# Substitutions in a minibinder against a helix-turn-helix DNA binding domain protein

The target is a helix-turn-helix DNA binding domain protein.

Target sequence: MVMGGWYHQGRAAKLLGVRRRDVGKLIGRGQLRGERISDGNGGTVWAVNAHDVDALRRSPNYQHARDIPDTRFLAAVAVVTHARGGVWANRWDVARVLGGVAIDGPAGDVVGVPWRVVLAKFRRVAGRGLVTGCDCGCRGDFELTEAGWTLLTERFACSR

Starting binder sequence: MTPFDRKFERNDRRIERAMAHAERQKETDPEAREVLAMLREYKRLFARYRRAGSLKAYLALLAR

Structure prediction before any mutation:
């Protein structure tokens, strides 16, 4: 049991909109304080400082789906689609590109937009007919529709 | 050239147009600057495609 002021790893992941394994990466980067605790089955799980989770959620670098402009999202999907051979972009690569990380660079830990936020944005944008695909993660998630390409191509065509 | 290669070249022309528009707006529109940076990354990846000589060769480079 985690005492007050701490979240179990699964709860922290849910609150931050990231995968369970991403919580460990955030702790390793020093963004969250964490301690290994018993999981009750001979293994361990992270207990994560609740103040750190709440502060990270409110930080200027933690984005919500509504804060991502459509054109920025479409550009990220286009970049990832190209980097992966021209079919579908997966949510994790799109998150990295939105966070300013090159997806074809050397291996290593990177900071990006939480992938659950990417899925929320995908659903909004797909509802507008600008992207298509699925949110199941089977083969990849997203690709631009022709309307999506048109928006990306022409968004800045008009002077202010 | 394959149908896949034609799609790739068509999308490159779309990106070039988007970049040209964003370039003209970048001094007054922060979104244009953000999008331009992403599209420049696309052009870097496209340059890798061209150096590889075909889509098949490019995909082989990605698989390593």
């Amino acid at each position: 049991m985690v005492m007050g002021g701490w979240y179990h790893q699964g709860r922290a992941a849910k609150l931050l909109g990231v995968r369970r394994r991403d919580v460990g990466k955030l702790i390793g980067r020093g963004q969250l304080r964490g301690e290994r605790i018993s999981d009750g089955n001979g293994g361990t799980v992270w207990a994560v400082n609740a103040h750190d989770v709440d502060a990270l959620r409110r930080s200027p670098n933690y984005q919500h789906a509504r804060d991502i402009p459509d054109t920025r999202f479409l550009a990220a999907v286009a970049v990832v689609t190209h980097a992966r051979g021209g079919v579908w972009a997966n949510r994790w690569d799109v998150a990295r590109v939105l966070g300013g990380v090159a997806i074809d660079g050397p291996a290593g830990d990177v900071v990006g937009v939480p992938w659950r936020v990417v899925l929320a944005k995908f659903r909004r944008v797909a509802g507008r007919g600008l992207v298509t695909g699925c949110d199941c993660g089977c083969r990849g998630d997203f690709e631009l529709t022709e309307a999506g390409w048109t928006l990306l191509t022409e968004r800045f065509a008009c002077s202010r | 050239m394959t149908p896949f290669d034609r799609k790739f070249e068509r999308n490159d022309r779309r990106i070039e147009r988007a970049m040209a528009h964003a370039e003209r707006q970048k001094e007054t529109d922060p979104e244009a600057r953000e999008v331009l940076a992403m599209l420049r990354e696309y052009k870097r990846l496209f340059a890798r495609y061209r150096r590889a000589g075909s889509l098949k060769a490019y995909l082989a480079l990605l698989a390593r």

All structures and binding outcomes described here are computed predictions, not measurements.

## Arg17 to Trp and His21 to Thr

When it comes to Arg17 to Trp and His21 to Thr, predicted binding stays about level with the parent sequence, meaning the best design so far. Both sit on the binder's first helix. Trp17 gives up arginine's salt bridge with target Glu154 but still rests on target Thr153 and hydrogen-bonds to its backbone, which may compensate. Thr21, like histidine, lies against target Phe156 and Ala157. Neither substitution is kept.

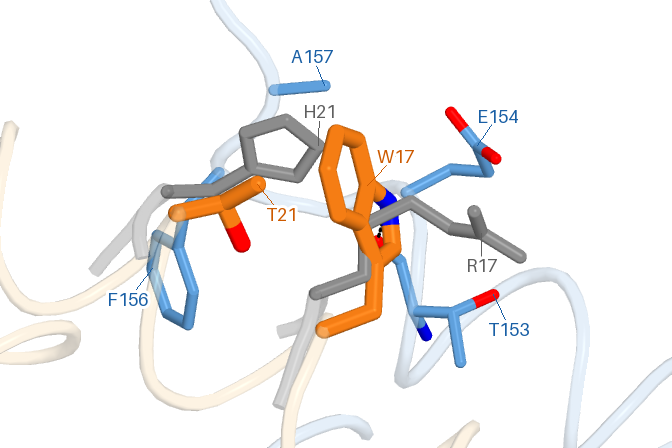
Arg17 to Trp and His21 to Thr near Thr153, Glu154, Phe156 and Ala157, with old side chains gray, new ones orange and target residues blue. Here and below, any dashes link polar atoms that lie close in one sampled model; a bond that most other predictions lack is treated as absent in the text.

## Ala22 to Phe and Ala32 to Tyr

With Ala22 to Phe and Ala32 to Tyr, the binder's predicted hold on the target is far looser. Both alanines, one on each of the first two helices, touch target Phe156. Phe22 also reaches target Leu152, and Tyr32 moves to target Ala157, but binder His21 and Gln25 lose Phe156. The added rings probably crowd a site suited to small side chains. The parent sequence stands.

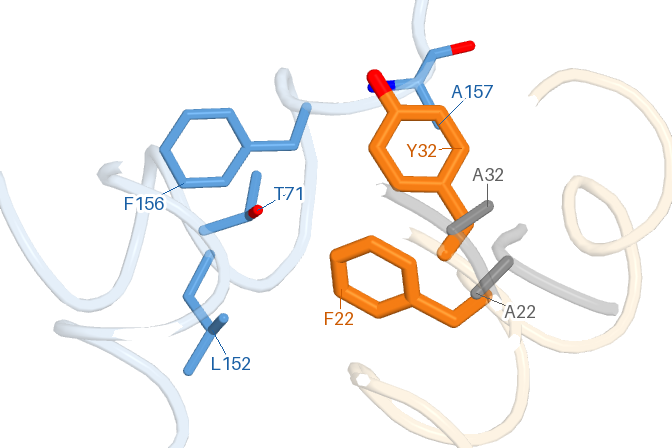
Ala22 to Phe and Ala32 to Tyr beside target Leu152, Phe156 and Ala157.

## Arg14 to Gly and Leu45 to Lys

The predicted effect of Arg14 to Gly and Leu45 to Lys is negative. On the first helix, glycine removes a salt bridge with target Glu146 and most of the contact with target Trp149, and it tends to destabilize helices. On the second, Lys45 leaves leucine's nonpolar contact with target Ala83 and only grazes target Ala102 and Asp104. Either loss could be responsible, and both substitutions are dropped.

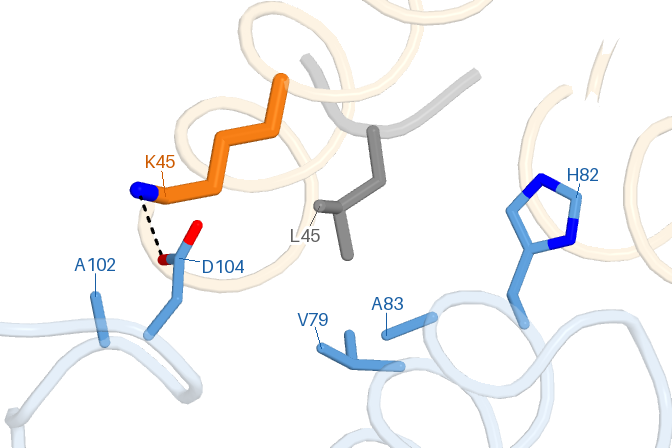
Leu45 to Lys near target Ala83, Ala102 and Asp104.

## Ala22 to Thr and Phe46 to Ala

Introduced together, Ala22 to Thr and Phe46 to Ala improve predicted binding. Thr22 stays against target Phe156, and binder Gln25 gains a hydrogen bond to that residue's backbone. Phe46, on the second helix, leans on target His82, which Ala46 scarcely reaches. Meanwhile Leu59 and Leu62, on the binder's third helix, meet target Arg84 and Ala83, so removing the ring may let that helix settle closer. Both substitutions enter the parent sequence.

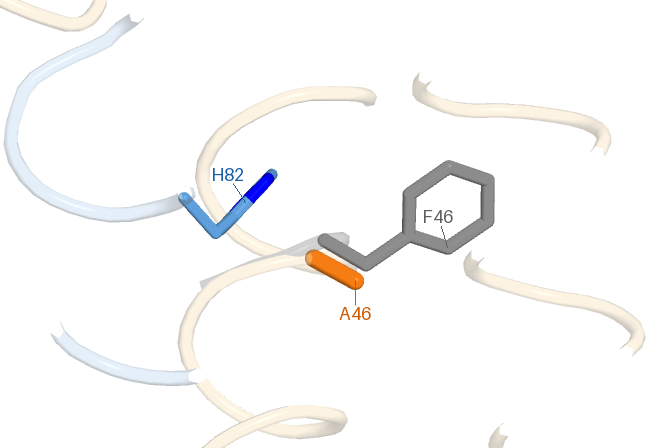
Phe46 to Ala next to target His82.

## Phe4 to Gln and Asp29 to Leu

After Phe4 to Gln and Asp29 to Leu, predicted binding deteriorates sharply. Near the start of the first helix, Phe4 covers target His82 and Gly85, whereas the polar glutamine finds no lasting contact. Leu29, in a binder loop, gains contact with target Phe156 and Ala157, but binder Gln25 loses its hydrogen bond and Glu31 its salt bridge with target Arg155. Both ends of the interface appear disturbed, and neither substitution is retained.

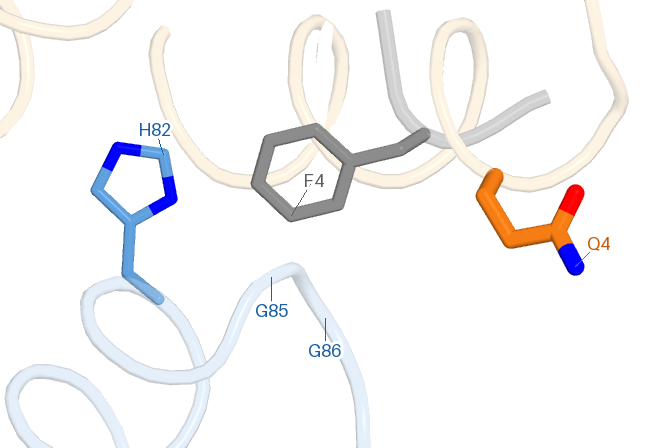
Phe4 to Gln near target His82, Gly85 and Gly86.

## Phe4 to Trp and Met38 to Arg

In the variant with Phe4 to Trp and Met38 to Arg, predicted recognition of the target roughly equals that of the parent sequence. Trp4 keeps an aromatic ring on target His82 and Gly85 and extends to Gly86. Met38, on the second helix, lies among target Arg72, Ala75, Ala76, Val97 and Leu98. Arg38 retains Ala75 and Val97 but brings positive charge close to Arg72. Gains and losses may cancel, and the parent sequence is unchanged.

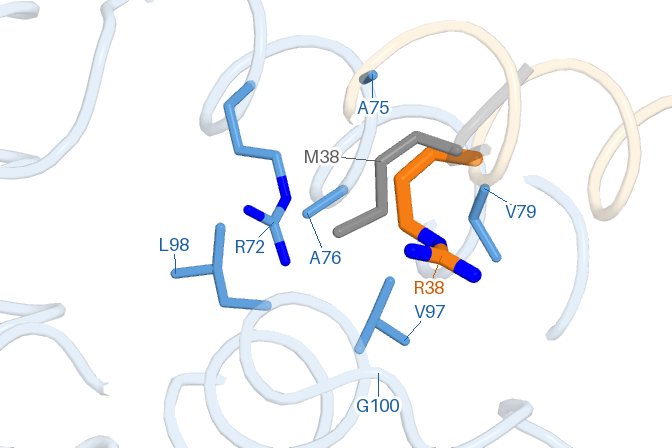
Met38 to Arg among target Arg72, Ala75, Ala76, Val97 and Leu98.

## Ile15 to Asp and Ala18 to Arg

When it comes to Ile15 to Asp and Ala18 to Arg, predicted binding gets much worse. In the parent sequence, these first-helix residues rest on target Trp149 and Thr153, respectively. The variant cannot be placed reliably on the target, so its contacts are unknown. Burying a carboxylate beside tryptophan could be costly, as could fitting arginine into an alanine's space. Both are discarded.

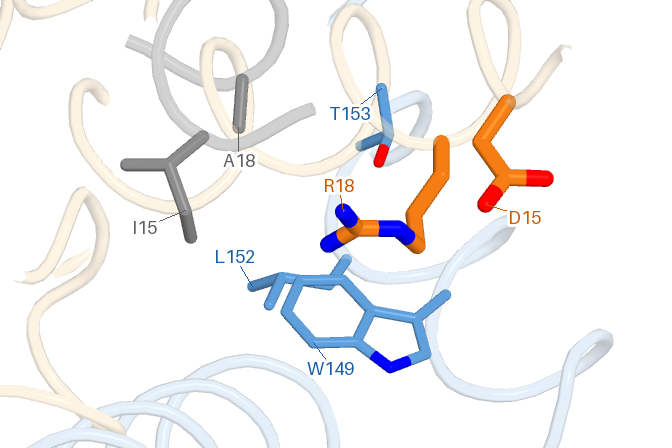
Ile15 to Asp and Ala18 to Arg, overlaid on the parent sequence's pose, near target Trp149, Leu152 and Thr153.

## Arg14 to Lys and Tyr42 to Lys

With Arg14 to Lys and Tyr42 to Lys, the modelled hold on the target is much looser. Lys14 preserves arginine's contacts with target Glu146 and Trp149. Tyr42, on the second helix, spans target Ala78, Val79 and His82, while Lys42 reaches only His82. Trading a ring for a charge over this largely nonpolar patch seems the likelier cause, though it is not tested alone. Neither lysine is kept.

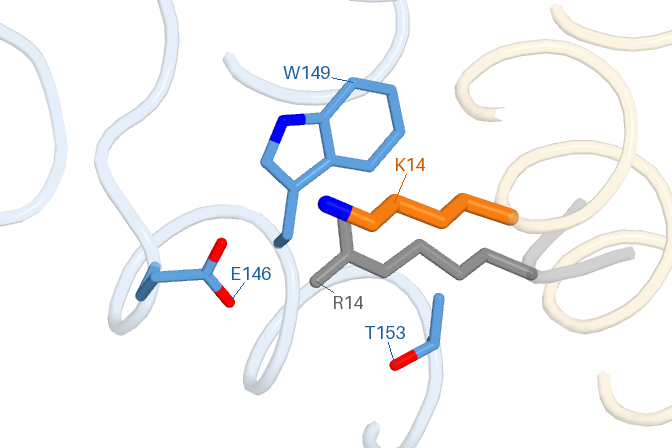
Arg14 to Lys beside target Glu146 and Trp149.

## Glu31 to Met and Leu55 to Met

The computed effect of Glu31 to Met and Leu55 to Met on binding is negative. Met31, early in the second helix, still lies against target Pro69 and Phe156 but cannot form glutamate's salt bridge with target Arg155. Met55, on the third helix, makes fuller contact with target Gly85 than leucine does, apparently too little to compensate. The parent sequence stays.

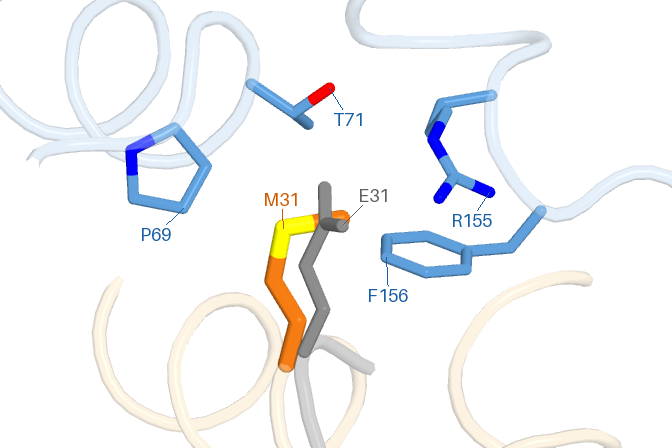
Glu31 to Met near target Pro69, Arg155 and Phe156.

## His21 to Leu and Thr22 to Ser

In this binder, His21 to Leu and Thr22 to Ser have little effect on predicted binding. Leu21 takes over histidine's contacts with target Phe156 and Ala157, as threonine does in the first trial, suggesting that this site needs no particular polar group. Ser22 only brushes Phe156, so close contact from that position may be dispensable. Neither is carried forward.

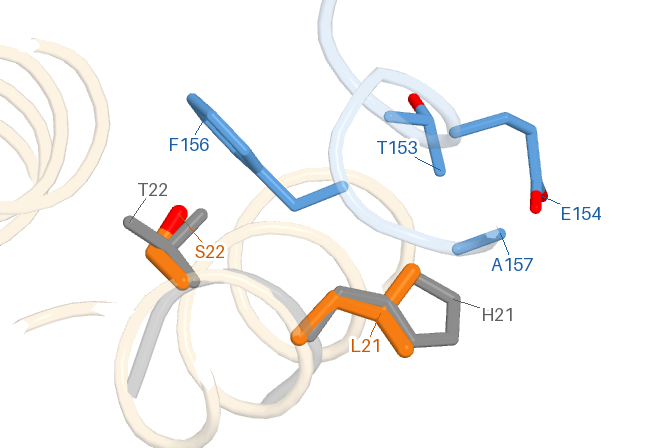
His21 to Leu and Thr22 to Ser beside target Phe156 and Ala157.

## Arg14 to Leu and Glu31 to Tyr

After Arg14 to Leu and Glu31 to Tyr, modelled binding deteriorates greatly. Leu14 stays on target Trp149 but cannot pair with target Glu146. Tyr31 keeps target Pro69 while losing Arg155 and Phe156, and binder His21 and Thr22 also come off Phe156. The lost salt bridges and the disrupted packing could both contribute. The substitutions are set aside.

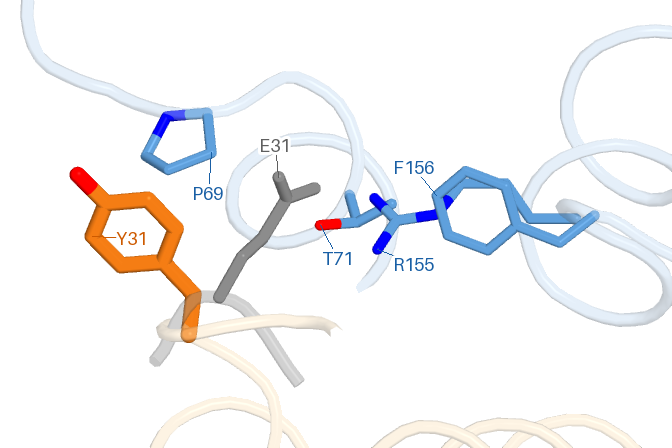
Glu31 to Tyr near target Pro69, Arg155 and Phe156.

## Arg17 to His and Glu31 to Ser

In the variant with Arg17 to His and Glu31 to Ser, predicted recognition is poorer than in the parent sequence. His17 hardly reaches target Thr153, on which arginine rests. Ser31 is short and uncharged, losing target Pro69 and the salt bridge with Arg155 and merely skimming Phe156. Methionine, tyrosine and serine all forfeit that bridge, which suggests it matters, although each comes with another substitution. The parent sequence keeps Arg17 and Glu31.

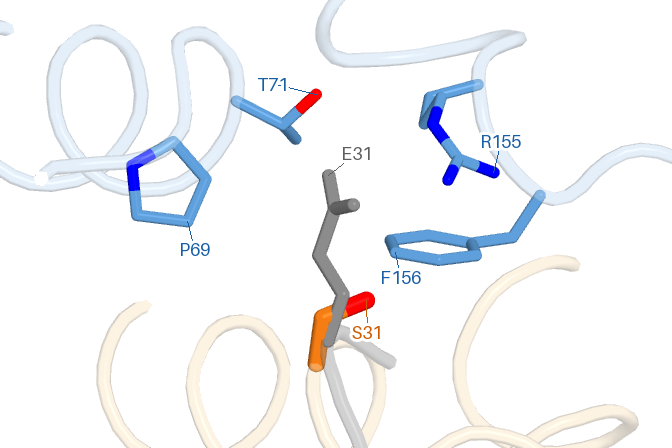
Glu31 to Ser near target Pro69, Arg155 and Phe156.

## Asn11 to Ser and Glu41 to Lys

When it comes to Asn11 to Ser and Glu41 to Lys, predicted binding gets worse. Ser11, on the first helix, keeps asparagine's contact with target Trp149 and adds a hydrogen bond to target His82. Glu41, on the second, rests on target Val79, close to the like-charged Asp104. Lysine forms no salt bridge there, instead leaving Val79 to hydrogen-bond with the backbone of target Gly100. The whole binder shifts, which obscures the cause, and neither substitution is kept.

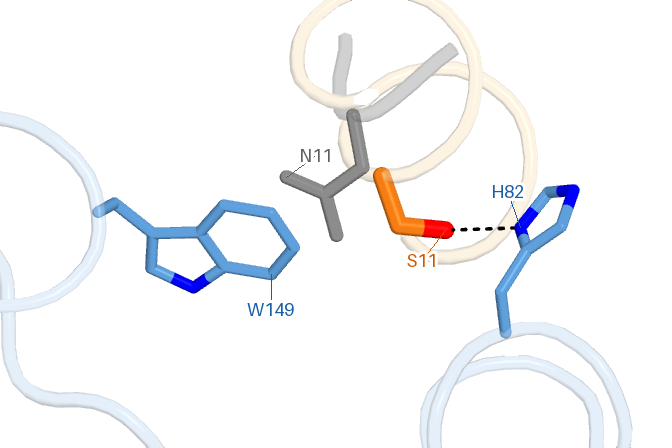
Asn11 to Ser beside target His82 and Trp149.

## Glu41 to Arg and Leu45 to Met

With Glu41 to Arg and Leu45 to Met, the binder's expected hold is far looser. Arg41 also leaves target Val79 and only grazes Gly100. Met45 keeps leucine's contacts with target Ala83 and Asp104 but loses Ile103, and binder Arg44 loses its salt bridge with Asp104. A positive charge at position 41 again finds no acidic partner, and the lost packing may explain the decline. Both are dropped.

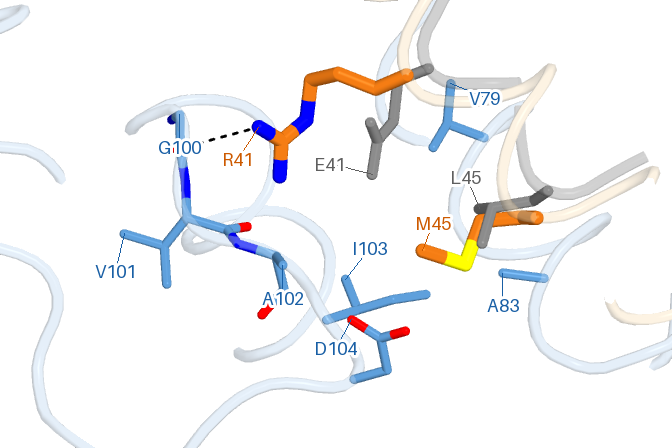
Glu41 to Arg and Leu45 to Met near target Val79, Ala83, Gly100, Ile103 and Asp104.

## Met38 to Val and Leu59 to Ala

The predicted effect of Met38 to Val and Leu59 to Ala is negative. Valine touches target Ala75 and Ala76 but falls short of Arg72, Val97 and Leu98, which methionine reaches. Ala59 gives up the third helix's contact with target Arg84. Both shorter side chains probably leave target surface uncovered, and the parent sequence stands.

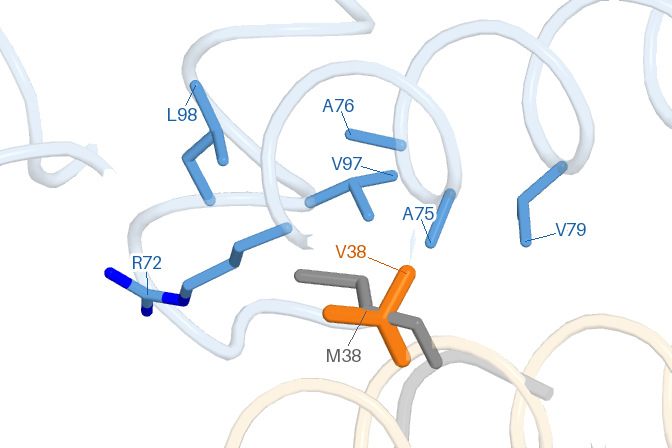
Met38 to Val among target Arg72, Ala75, Ala76, Val97 and Leu98.

## Ile15 to Val and Glu41 to Met

Introduced together, Ile15 to Val and Glu41 to Met leave predicted binding essentially unchanged. Val15 maintains the nonpolar contact with target Trp149. Unlike lysine and arginine, Met41 stays on target Val79, and it adds Ala102 and Ile103. Removing the negative charge near target Asp104 brings no evident gain, so packing may matter more than charge here. Neither is adopted.

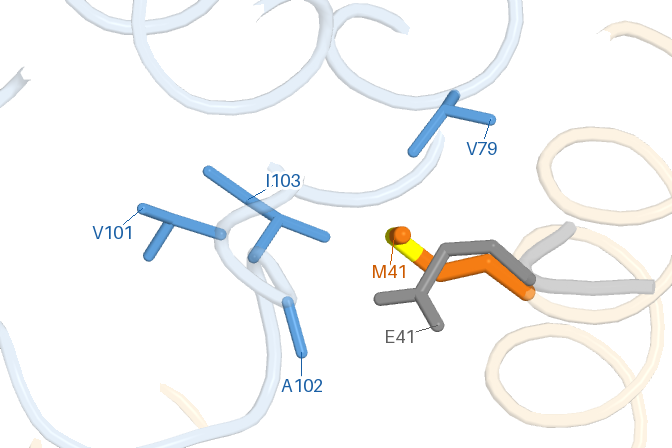
Glu41 to Met against target Val79, Ala102 and Ile103.

## Thr22 to Ala and Met38 to His

After Thr22 to Ala and Met38 to His, predicted binding improves. Ala22 restores the starting residue and has only faint contact with target Phe156. His38 gives up target Ala76 and Leu98 but keeps Arg72, Ala75 and Val97, and hydrogen-bonds to Arg72. Binder Glu41 also gains a hydrogen bond to the backbone of target Ile103. A neutral histidine plausibly suits this site because it offers both a ring to pack and a nitrogen to accept a bond, though its contribution is not isolated. Both substitutions enter the parent sequence.

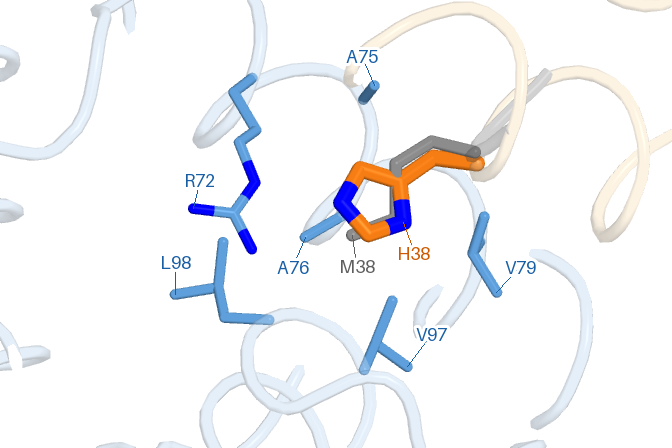
Met38 to His among target Arg72, Ala75 and Val97.

## Glu41 to Pro and Tyr42 to Met

In the variant with Glu41 to Pro and Tyr42 to Met, modelled recognition is poorer than in the parent sequence. Pro41 loses target Val79 and the hydrogen bond to Ile103, and proline is likely to strain the middle of a helix. Met42 holds target Val79 and His82 but, like lysine, misses Ala78. Neither is retained.

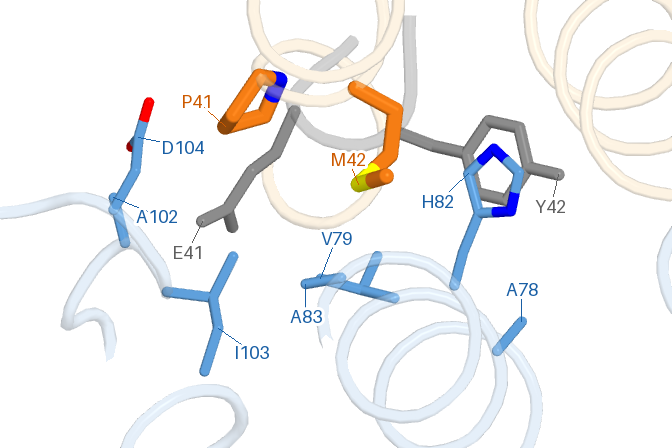
Glu41 to Pro and Tyr42 to Met near target Ala78, Val79, His82 and Ile103.

## Asn11 to Leu and Tyr49 to Leu

When it comes to Asn11 to Leu and Tyr49 to Leu, predicted binding gets far worse. Leu11 adds target Thr81 and His82 to its contact with Trp149, while Leu49, on the second helix, loses tyrosine's slight contact with His82. Elsewhere, binder Phe4 comes off His82 and Tyr42 off target Ala78. These changes do not clearly explain so large a drop, and both substitutions are discarded.

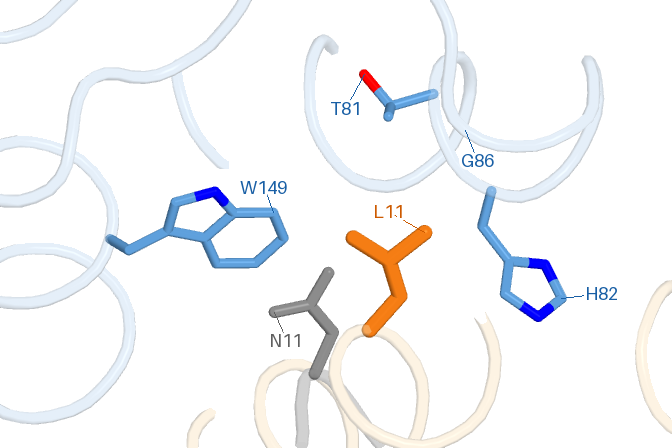
Asn11 to Leu near target Thr81, His82 and Trp149.

## The final design

The best design overall differs from the start by Met38 to His and Phe46 to Ala, position 22 having returned to alanine. It is predicted to bind far better than the starting design, and its interface is modelled with confidence.

Final binder sequence: MTPFDRKFERNDRRIERAMAHAERQKETDPEAREVLAHLREYKRLAARYRRAGSLKAYLALLAR

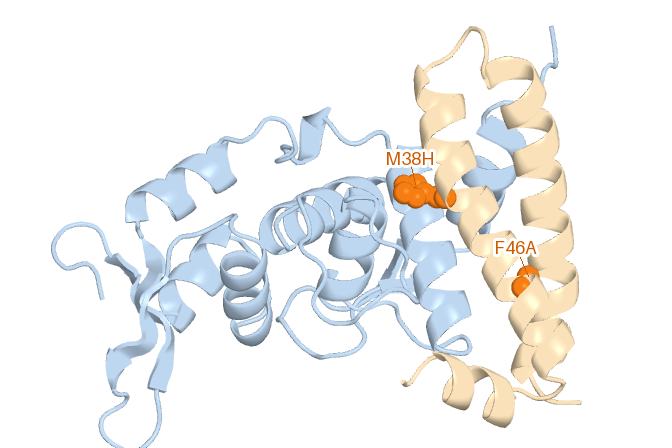
The final complex, with the target pale blue, the binder pale orange and side chains that differ from the start as orange spheres.

## What this target wants from a binder

Because the substitutions come in pairs, preferences at single positions are inferences. Along the binder's first helix, the predictions favor an aromatic residue at 4 over target His82 and Gly85, arginine at 14 pairing with target Glu146, and a branched nonpolar residue at 15 on target Trp149. Asn11 also meets Trp149, and both its replacements accompany weaker predicted binding. Positions 17 and 21 tolerate some variety. Small side chains appear to suit position 18, against target Thr153, and positions 22 and 32, around target Phe156.

On the second helix, the predictions favor Glu31 for its salt bridge with target Arg155, His38 beside target Arg72, glutamate or methionine at 41 on target Val79, and Tyr42 across target Ala78, Val79 and His82. They also favor Leu45 against target Ala83 and Ile103, and alanine at 46, with the third helix's Leu59 and Leu62 resting on target Arg84 and Ala83.

The predictions argue against bulky rings at 22 and 32, charges at 15, 18, 42 and 45, a basic residue or proline at 41, and losing the salt bridges at 14 and 31. A new contact offers no assurance of better predicted binding, especially when neighboring residues lose theirs.